Side-chain swaps in a minibinder against a reaction center cytochrome

A phenylalanine, set among arginines on one helix, marks the binding site studied here on the cytochrome c subunit of a bacterial photosynthetic reaction center. The design was a 71-residue minibinder with four helices. All structures and binding outcomes came from computation rather than experiment.

Target sequence: MSRALRHARWYCPLVLATALAVRTVAAVQSTPQPAPPPPAYDQARALSDLQRAIAGKEELPATEVFKNITQLKGATAGRLLRIMDFGYSRGLGVTCTHCHVAGEWERDDKTTKQTARDMSKMMGTINSELLKKIPNLKSTNPAVNCTTCHRGQTRPAQDLPAAGPGRGQEGR

Starting binder: QENGLVDFVNFFMQSDPKTAKELKEIAENDPAFFYELQYFMMHGGGDDEKFKFSPEEKAAAEAAYEAVLAQ

Computed backbone of the complex, before any changes:
Amino acid sequence: MSRALRHARWYCPLVLATALAVRTVAAVQSTPQPAPPPPAYDQARALSDLQRAIAGKEELPATEVFKNITQLKGATAGRLLRIMDFGYSRGLGVTCTHCHVAGEWERDDKTTKQTARDMSKMMGTINSELLKKIPNLKSTNPAVNCTTCHRGQTRPAQDLPAAGPGRGQEGR
Amino acid sequence: QENGLVDFVNFFMQSDPKTAKELKEIAENDPAFFYELQYFMMHGGGDDEKFKFSPEEKAAAEAAYEAVLAQ
């Protein structure tokens, strides 16, 4: 035991001292920094970038240019992008990132993307089936769209409009 | 009551005149998009691989297009 302890004493102090010094320096230098906050989403730039990314393919079927197209399969790539802008973004007062992870448009990560699909299907059912079943409407072509309920916001409008002077306010 | 696309444009005339102007310019310069937007509103989540209006729907879409141009 005594001869083995002297040999272990020579190696143990040098190894421990070297390991501690290396660990201490490495731990201080390897501490991860917090990730910076993501930059604010720029809708106009993102639309311009997408238009450039599909340049020369605008008239191809959207199903040939984009992945995971489950609705509006008859749209061209260029027109699908414009429906996303005018139909969804402006109709609801949101940017693309309300429903999408930017740059990963095909992914279904956000539940709001599926909600938008379901809302669009409901809109189609109202217009193509339910409104057509109501006889004697004064409108010859009754229809709803996103702004009918949402009025440029994600939550449908909850306030009643003010009564106009030319409307029949009597009998209310 | 006009059809849904006319109401859509009229909403923006009050709330976002820049968007309304863009929609009118598109109606003048790219009528095909205007009909595709109308089809989207009428059918929403349809699985159709081509835009197919019924005769009644086509007449409504043409009336909406003409009404927007007249504004």

Each trial was built on and compared with the current lead, initially the starting binder. Swapped residues are the binder's, and their contact partners are the target's.

The first trial combined G46P and D47E in a loop, where Gly46 grazed Gln71 and Leu72, and Asp47 grazed Thr70 and Lys73. The variant was predicted to bind about as well, and the lead stayed. Pro46 formed backbone hydrogen bonds with Leu72 and Lys73, and Glu47 a salt bridge with Lys121, apparently without net benefit.

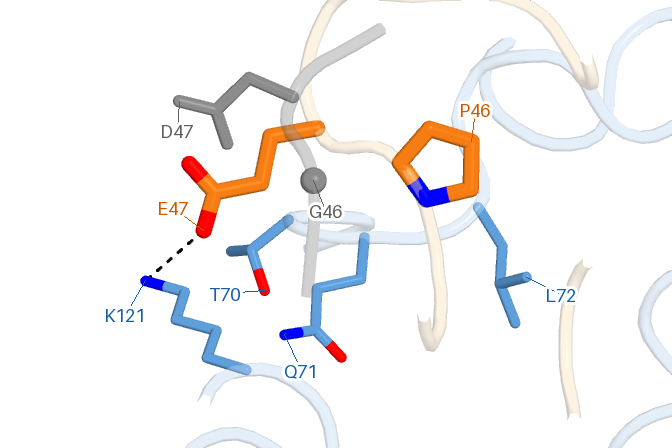
G46P and D47E near Thr70, Gln71, Leu72 and Lys121, with old side chains gray, new ones orange and target residues blue. Only one of the repeated predictions is pictured each time, with dashes for its possible hydrogen bonds; the discussion ignores those that don't recur across predictions.

E22R replaced a helix 2 glutamate that lay against Phe86 and formed a salt bridge with Arg90. Introducing it lowered predicted affinity. Arg22 still touched Phe86 but brought a positive charge beside Arg90, probably turning attraction into repulsion.

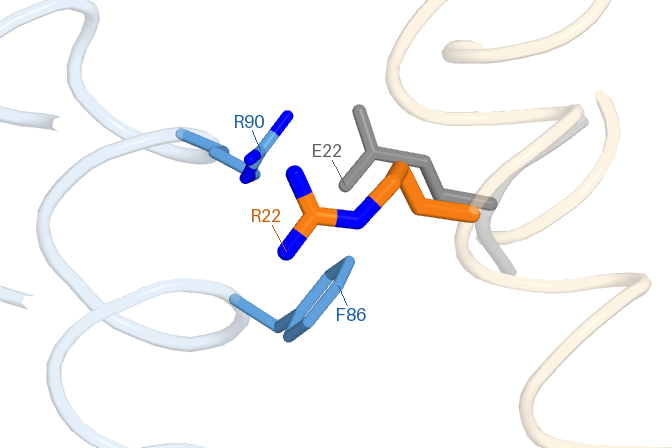
E22R beside the target's Phe86 and Arg90.

G4D was paired with M42Q. Gly4 made a backbone hydrogen bond to Asn145, while Met42 brushed Gly124, Asn127 and Ser128. Of the two designs, the current lead was the better predicted binder. Both new residues made only glancing contacts, and the Asn145 bond disappeared, though neither swap could be blamed individually.

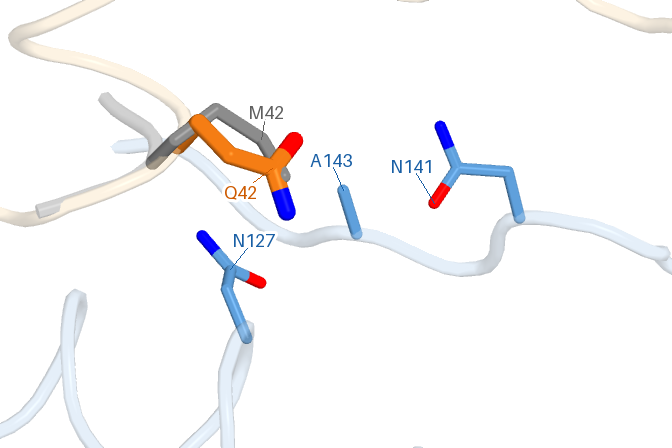
M42Q near the target's Asn127, Asn141 and Ala143.

F8T and D30R altered a phenylalanine resting on Asn145 and Thr147 and an aspartate paired with Arg79 and Arg82. They made the modelled binder far less sticky, and no reliable bound arrangement emerged. Lost packing, charge repulsion or both could have been responsible.

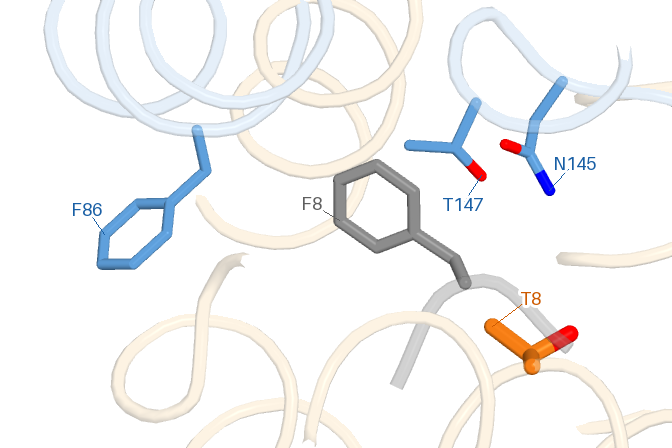
F8T, overlaid on the earlier design's pose, with the target's Phe86, Asn145 and Thr147.

E22Y returned to the glutamate contacting Phe86 and Arg90. The variant was expected to be less able to bind. Tyr22 lay against both residues but could not form the salt bridge, suggesting that charge mattered more here than added surface.

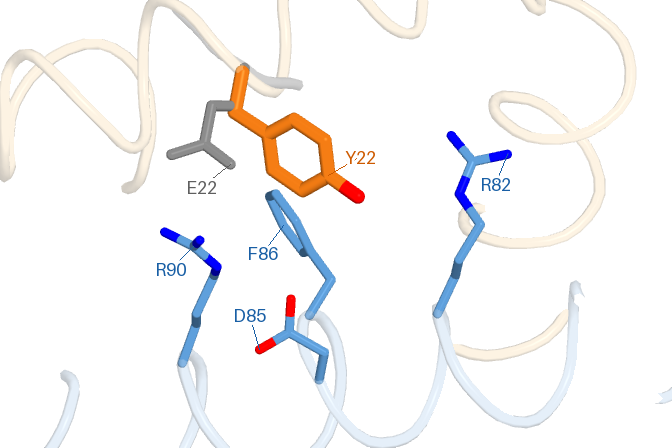
E22Y with the target's Arg82, Asp85, Phe86 and Arg90.

M41L was tried with E57Q. Met41 touched Asn145 and hydrogen-bonded through its backbone to Asn127, and Glu57 formed a salt bridge with Lys132. The swaps left predicted affinity about level and were not kept. Leu41 preserved both contacts, while Gln57 only skimmed Lys132, so that salt bridge appeared dispensable.

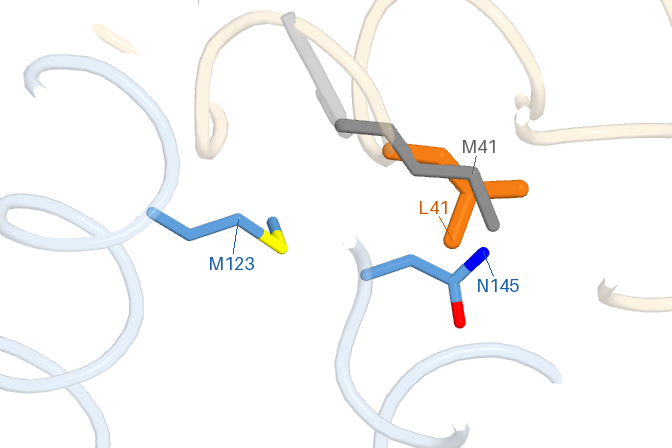
M41L near the target's Met123 and Asn145.

F40T shrank a helix 3 residue nestled against Leu72, Ile83, Tyr88, Ser120 and Met123. Neither design emerged as the better predicted binder, and the lead stood. Thr40 reached only Leu72 and Ile83, but new packing by the binder's Leu37 and Met41 may have compensated.

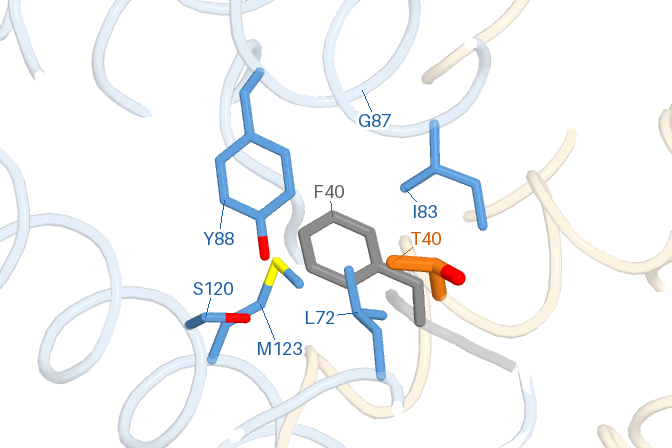
F40T among the target's Leu72, Ile83, Gly87, Tyr88, Ser120 and Met123.

F12Y came with E49W. Phe12 rested on Arg90 and Thr147, whereas Glu49 hardly reached Lys73 and Gly74. The pair made the modelled binder stickier, and the variant became the current lead. Tyr12 added hydrogen bonds to the backbone of Phe86 and Gly91. Trp49 covered Leu72, Gly74, Ala75 and Ile83 and made a backbone hydrogen bond with Lys73. A hydroxyl suits exposed backbone and an indole suits a nonpolar patch, so either swap could have contributed.

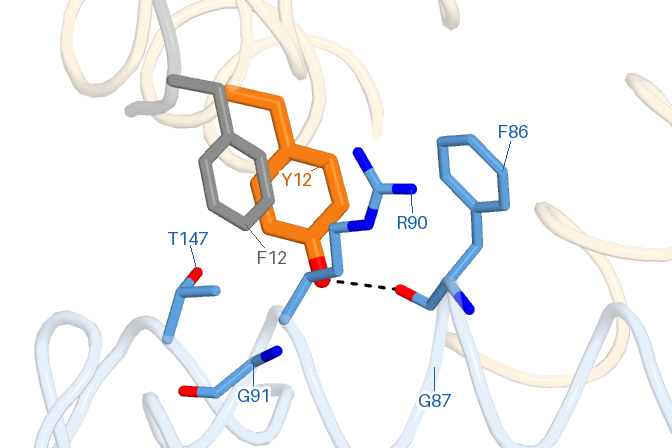
F12Y with the target's Phe86, Gly87, Arg90, Gly91 and Thr147.

E22L and I26V changed two residues lying against Phe86, the first also paired with Arg90. The variant was predicted to be much less able to bind. Both replacements still touched Phe86, but the salt bridge was gone, as in the earlier swaps of Glu22. The shorter valine may have added to the cost.

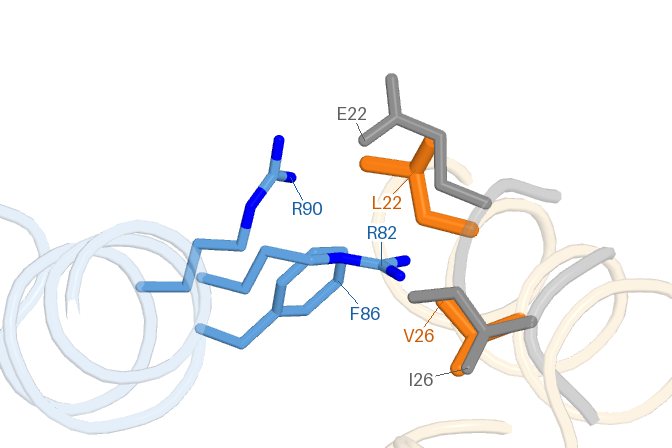
E22L and I26V near the target's Arg82, Phe86 and Arg90.

F11E and F40R put charges where Phe11 met Thr147 and Arg151, and where Phe40 met Leu72, Ile83, Gly87 and Tyr88. Introducing them sharply lowered predicted affinity, leaving no dependable model of the complex. Burying a charge at either packing position could have been costly.

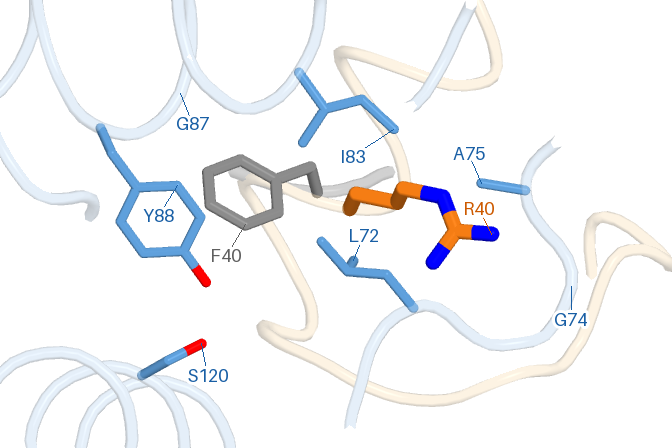
F40R with the target's Leu72, Gly74, Ala75, Ile83, Gly87, Tyr88 and Ser120.

A32S and F33L lay in helix 3, where Ala32 grazed Arg79 and Phe33 leaned on Arg79, Arg82 and Phe86. The better predicted binder was the variant, which became the current lead. Ser32 hydrogen-bonded to Arg79, and Leu33 retained contact with both arginines while leaving Phe86. The added polar partner or the smaller side chain may have suited these arginines better.

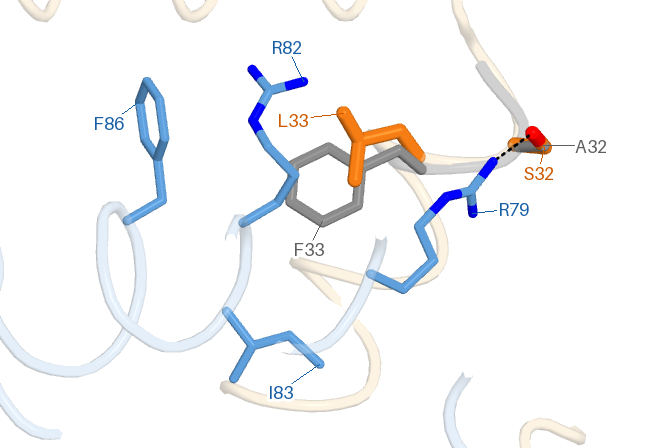
F33L and A32S beside the target's Arg79, Arg82, Ile83 and Phe86.

E2Y was combined with E36A. Glu2 touched Ser139 and made backbone hydrogen bonds with it and Thr140, while Glu36 lay along Arg79 in a salt bridge. The swaps rendered the modelled binder far less sticky, with no trustworthy placement on the target. Alanine cannot pair with Arg79, a plausible cause, although Tyr2 could also have interfered.

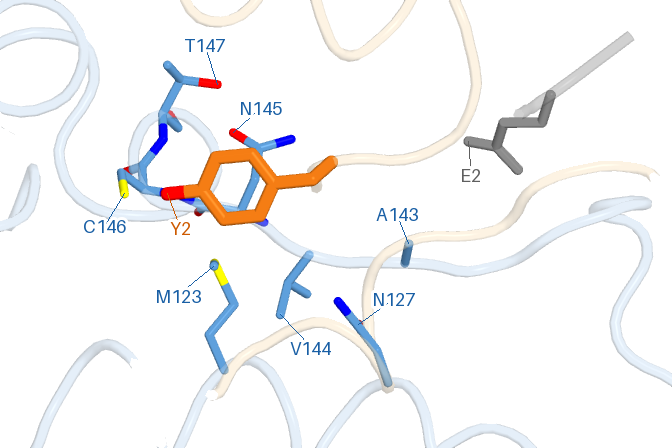
E2Y, overlaid on the earlier design's pose, with the target's Met123, Asn127 and Ala143 through Thr147.

F8Y and F40L changed the rings touching, respectively, Asn145 and the cluster of Ile83, Gly87 and Tyr88. The variant was expected to bind much less well. Both replacements kept the same partners, so their contacts did not explain the drop. The earlier tolerance of Thr40 cast some suspicion on Tyr8, but that trial used a different lead.

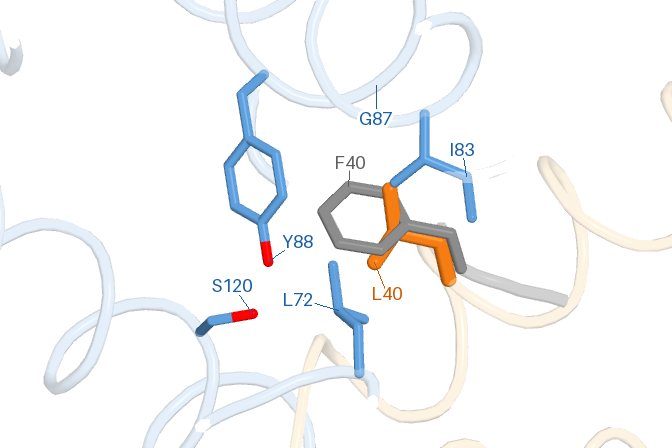
F40L with the target's Leu72, Ile83, Gly87, Tyr88 and Ser120.

M41Q replaced a methionine then resting on Gly87 and Asn145. Introducing it raised predicted affinity, and the variant became the current lead. Gln41 hydrogen-bonded to Asn145, and the binder's Phe8 gained contact with Ala143 and Val144, although its Tyr12 lost touch with Phe86. An amide probably matched the polar asparagine better than methionine or leucine did.

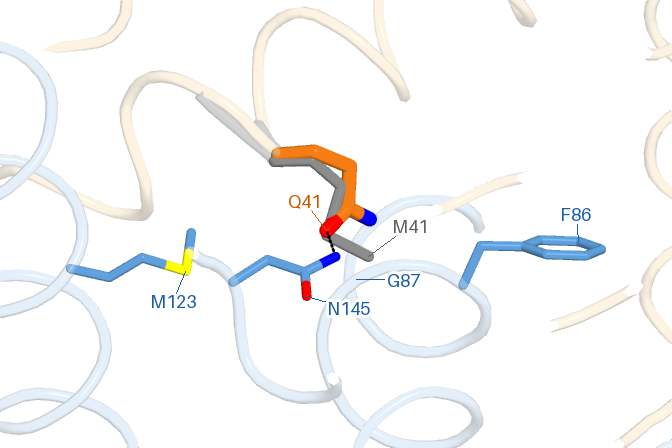
M41Q near the target's Phe86, Gly87, Met123 and Asn145.

G4D and G45D replaced glycines whose backbones hydrogen-bonded to Asn141 and to Gln71 and Ser120, respectively. The current lead was by far the better predicted binder. Yet Asp4 touched Pro142 and bonded to the Ala143 backbone, and Asp45 hydrogen-bonded to Gln71, Leu72, Tyr88 and Ser120. Burying carboxylates or losing glycine's flexibility may have outweighed these contacts.

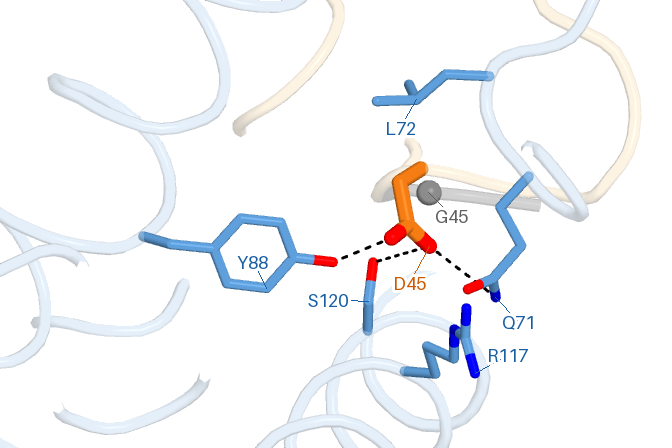
G45D among the target's Gln71, Leu72, Tyr88, Arg117 and Ser120.

E57K changed a helix 4 glutamate that by then only brushed Lys132 and Asn141. It made the modelled binder much less sticky. Lys57 had no stable target contact, and the binder's distant Glu2 lost its hold on Ser139 and Thr140. Local contacts did not account for so large an effect.

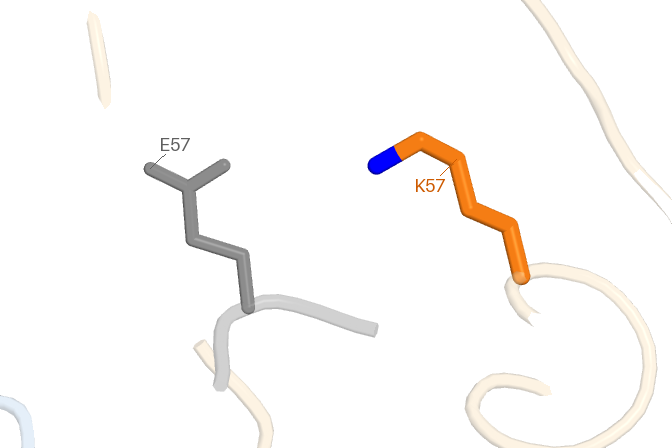
E57K, with the old binder overlaid on the new pose and no target residue close enough to draw.

E57M altered the same glutamate near Lys132 and Asn141. The variant was predicted to be far less able to bind. Met57 also lacked a lasting contact, and the binder's Glu2 again lost its bonds to Thr140. Since methionine is neutral and glutamine had been tolerated earlier, charge alone seemed an insufficient explanation.

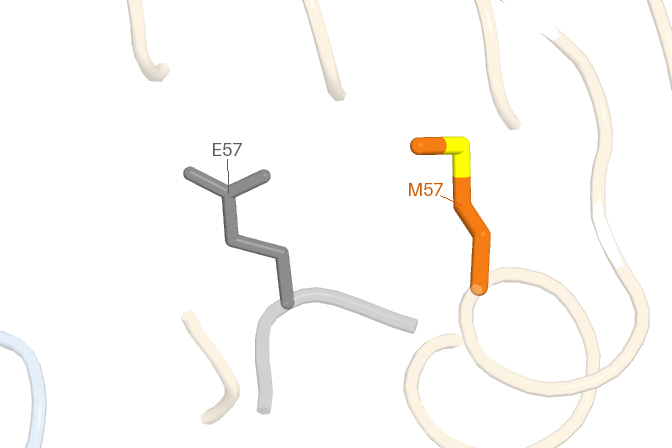
E57M, with the old binder overlaid on the new pose and no target residue near enough to show.

The best design carried F12Y, A32S, F33L, M41Q and E49W. It was predicted to bind far better than the starting binder, with a confidently modelled interface.

Final binder: QENGLVDFVNFYMQSDPKTAKELKEIAENDPSLFYELQYFQMHGGGDDWKFKFSPEEKAAAEAAYEAVLAQ

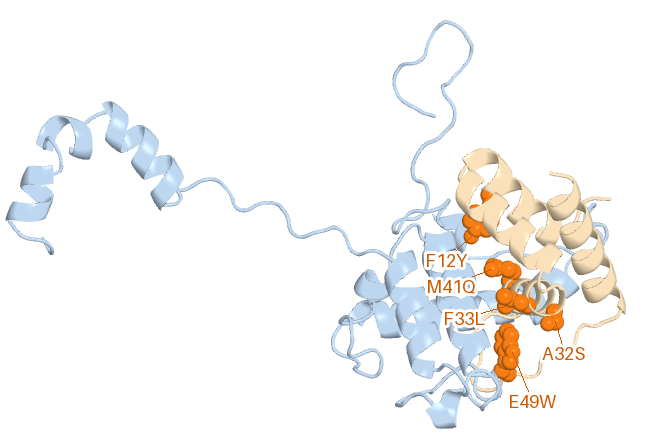
The final complex, with the target pale blue, the binder pale orange and side chains differing from the start as orange spheres.

The predictions favored a binder that surrounded the target's Phe86 with aliphatic side chains at positions 23, 26 and 37 and met the nearby arginines with acidic or polar ones. Glu22 opposite Arg90 had the clearest support, while Asp30, Ser32 and Glu36 engaged Arg79. Aromatic residues at binder positions 8, 11, 12 and 49 covered the flanking surfaces, with Trp49 on the patch around the target's Leu72 and Ile83. Position 40 accepted phenylalanine or, in the starting design, threonine, and position 41 favored an amide facing the target's Asn145.

The predictions argued against removing the charge at binder position 22 or placing lysine or methionine at 57. Less certainly, because the swaps came in pairs, they disfavored replacing the binder's Phe8, Asp30 or Glu36, putting charges at 11 or 40, and substituting aspartate for glycine at 4 or 45.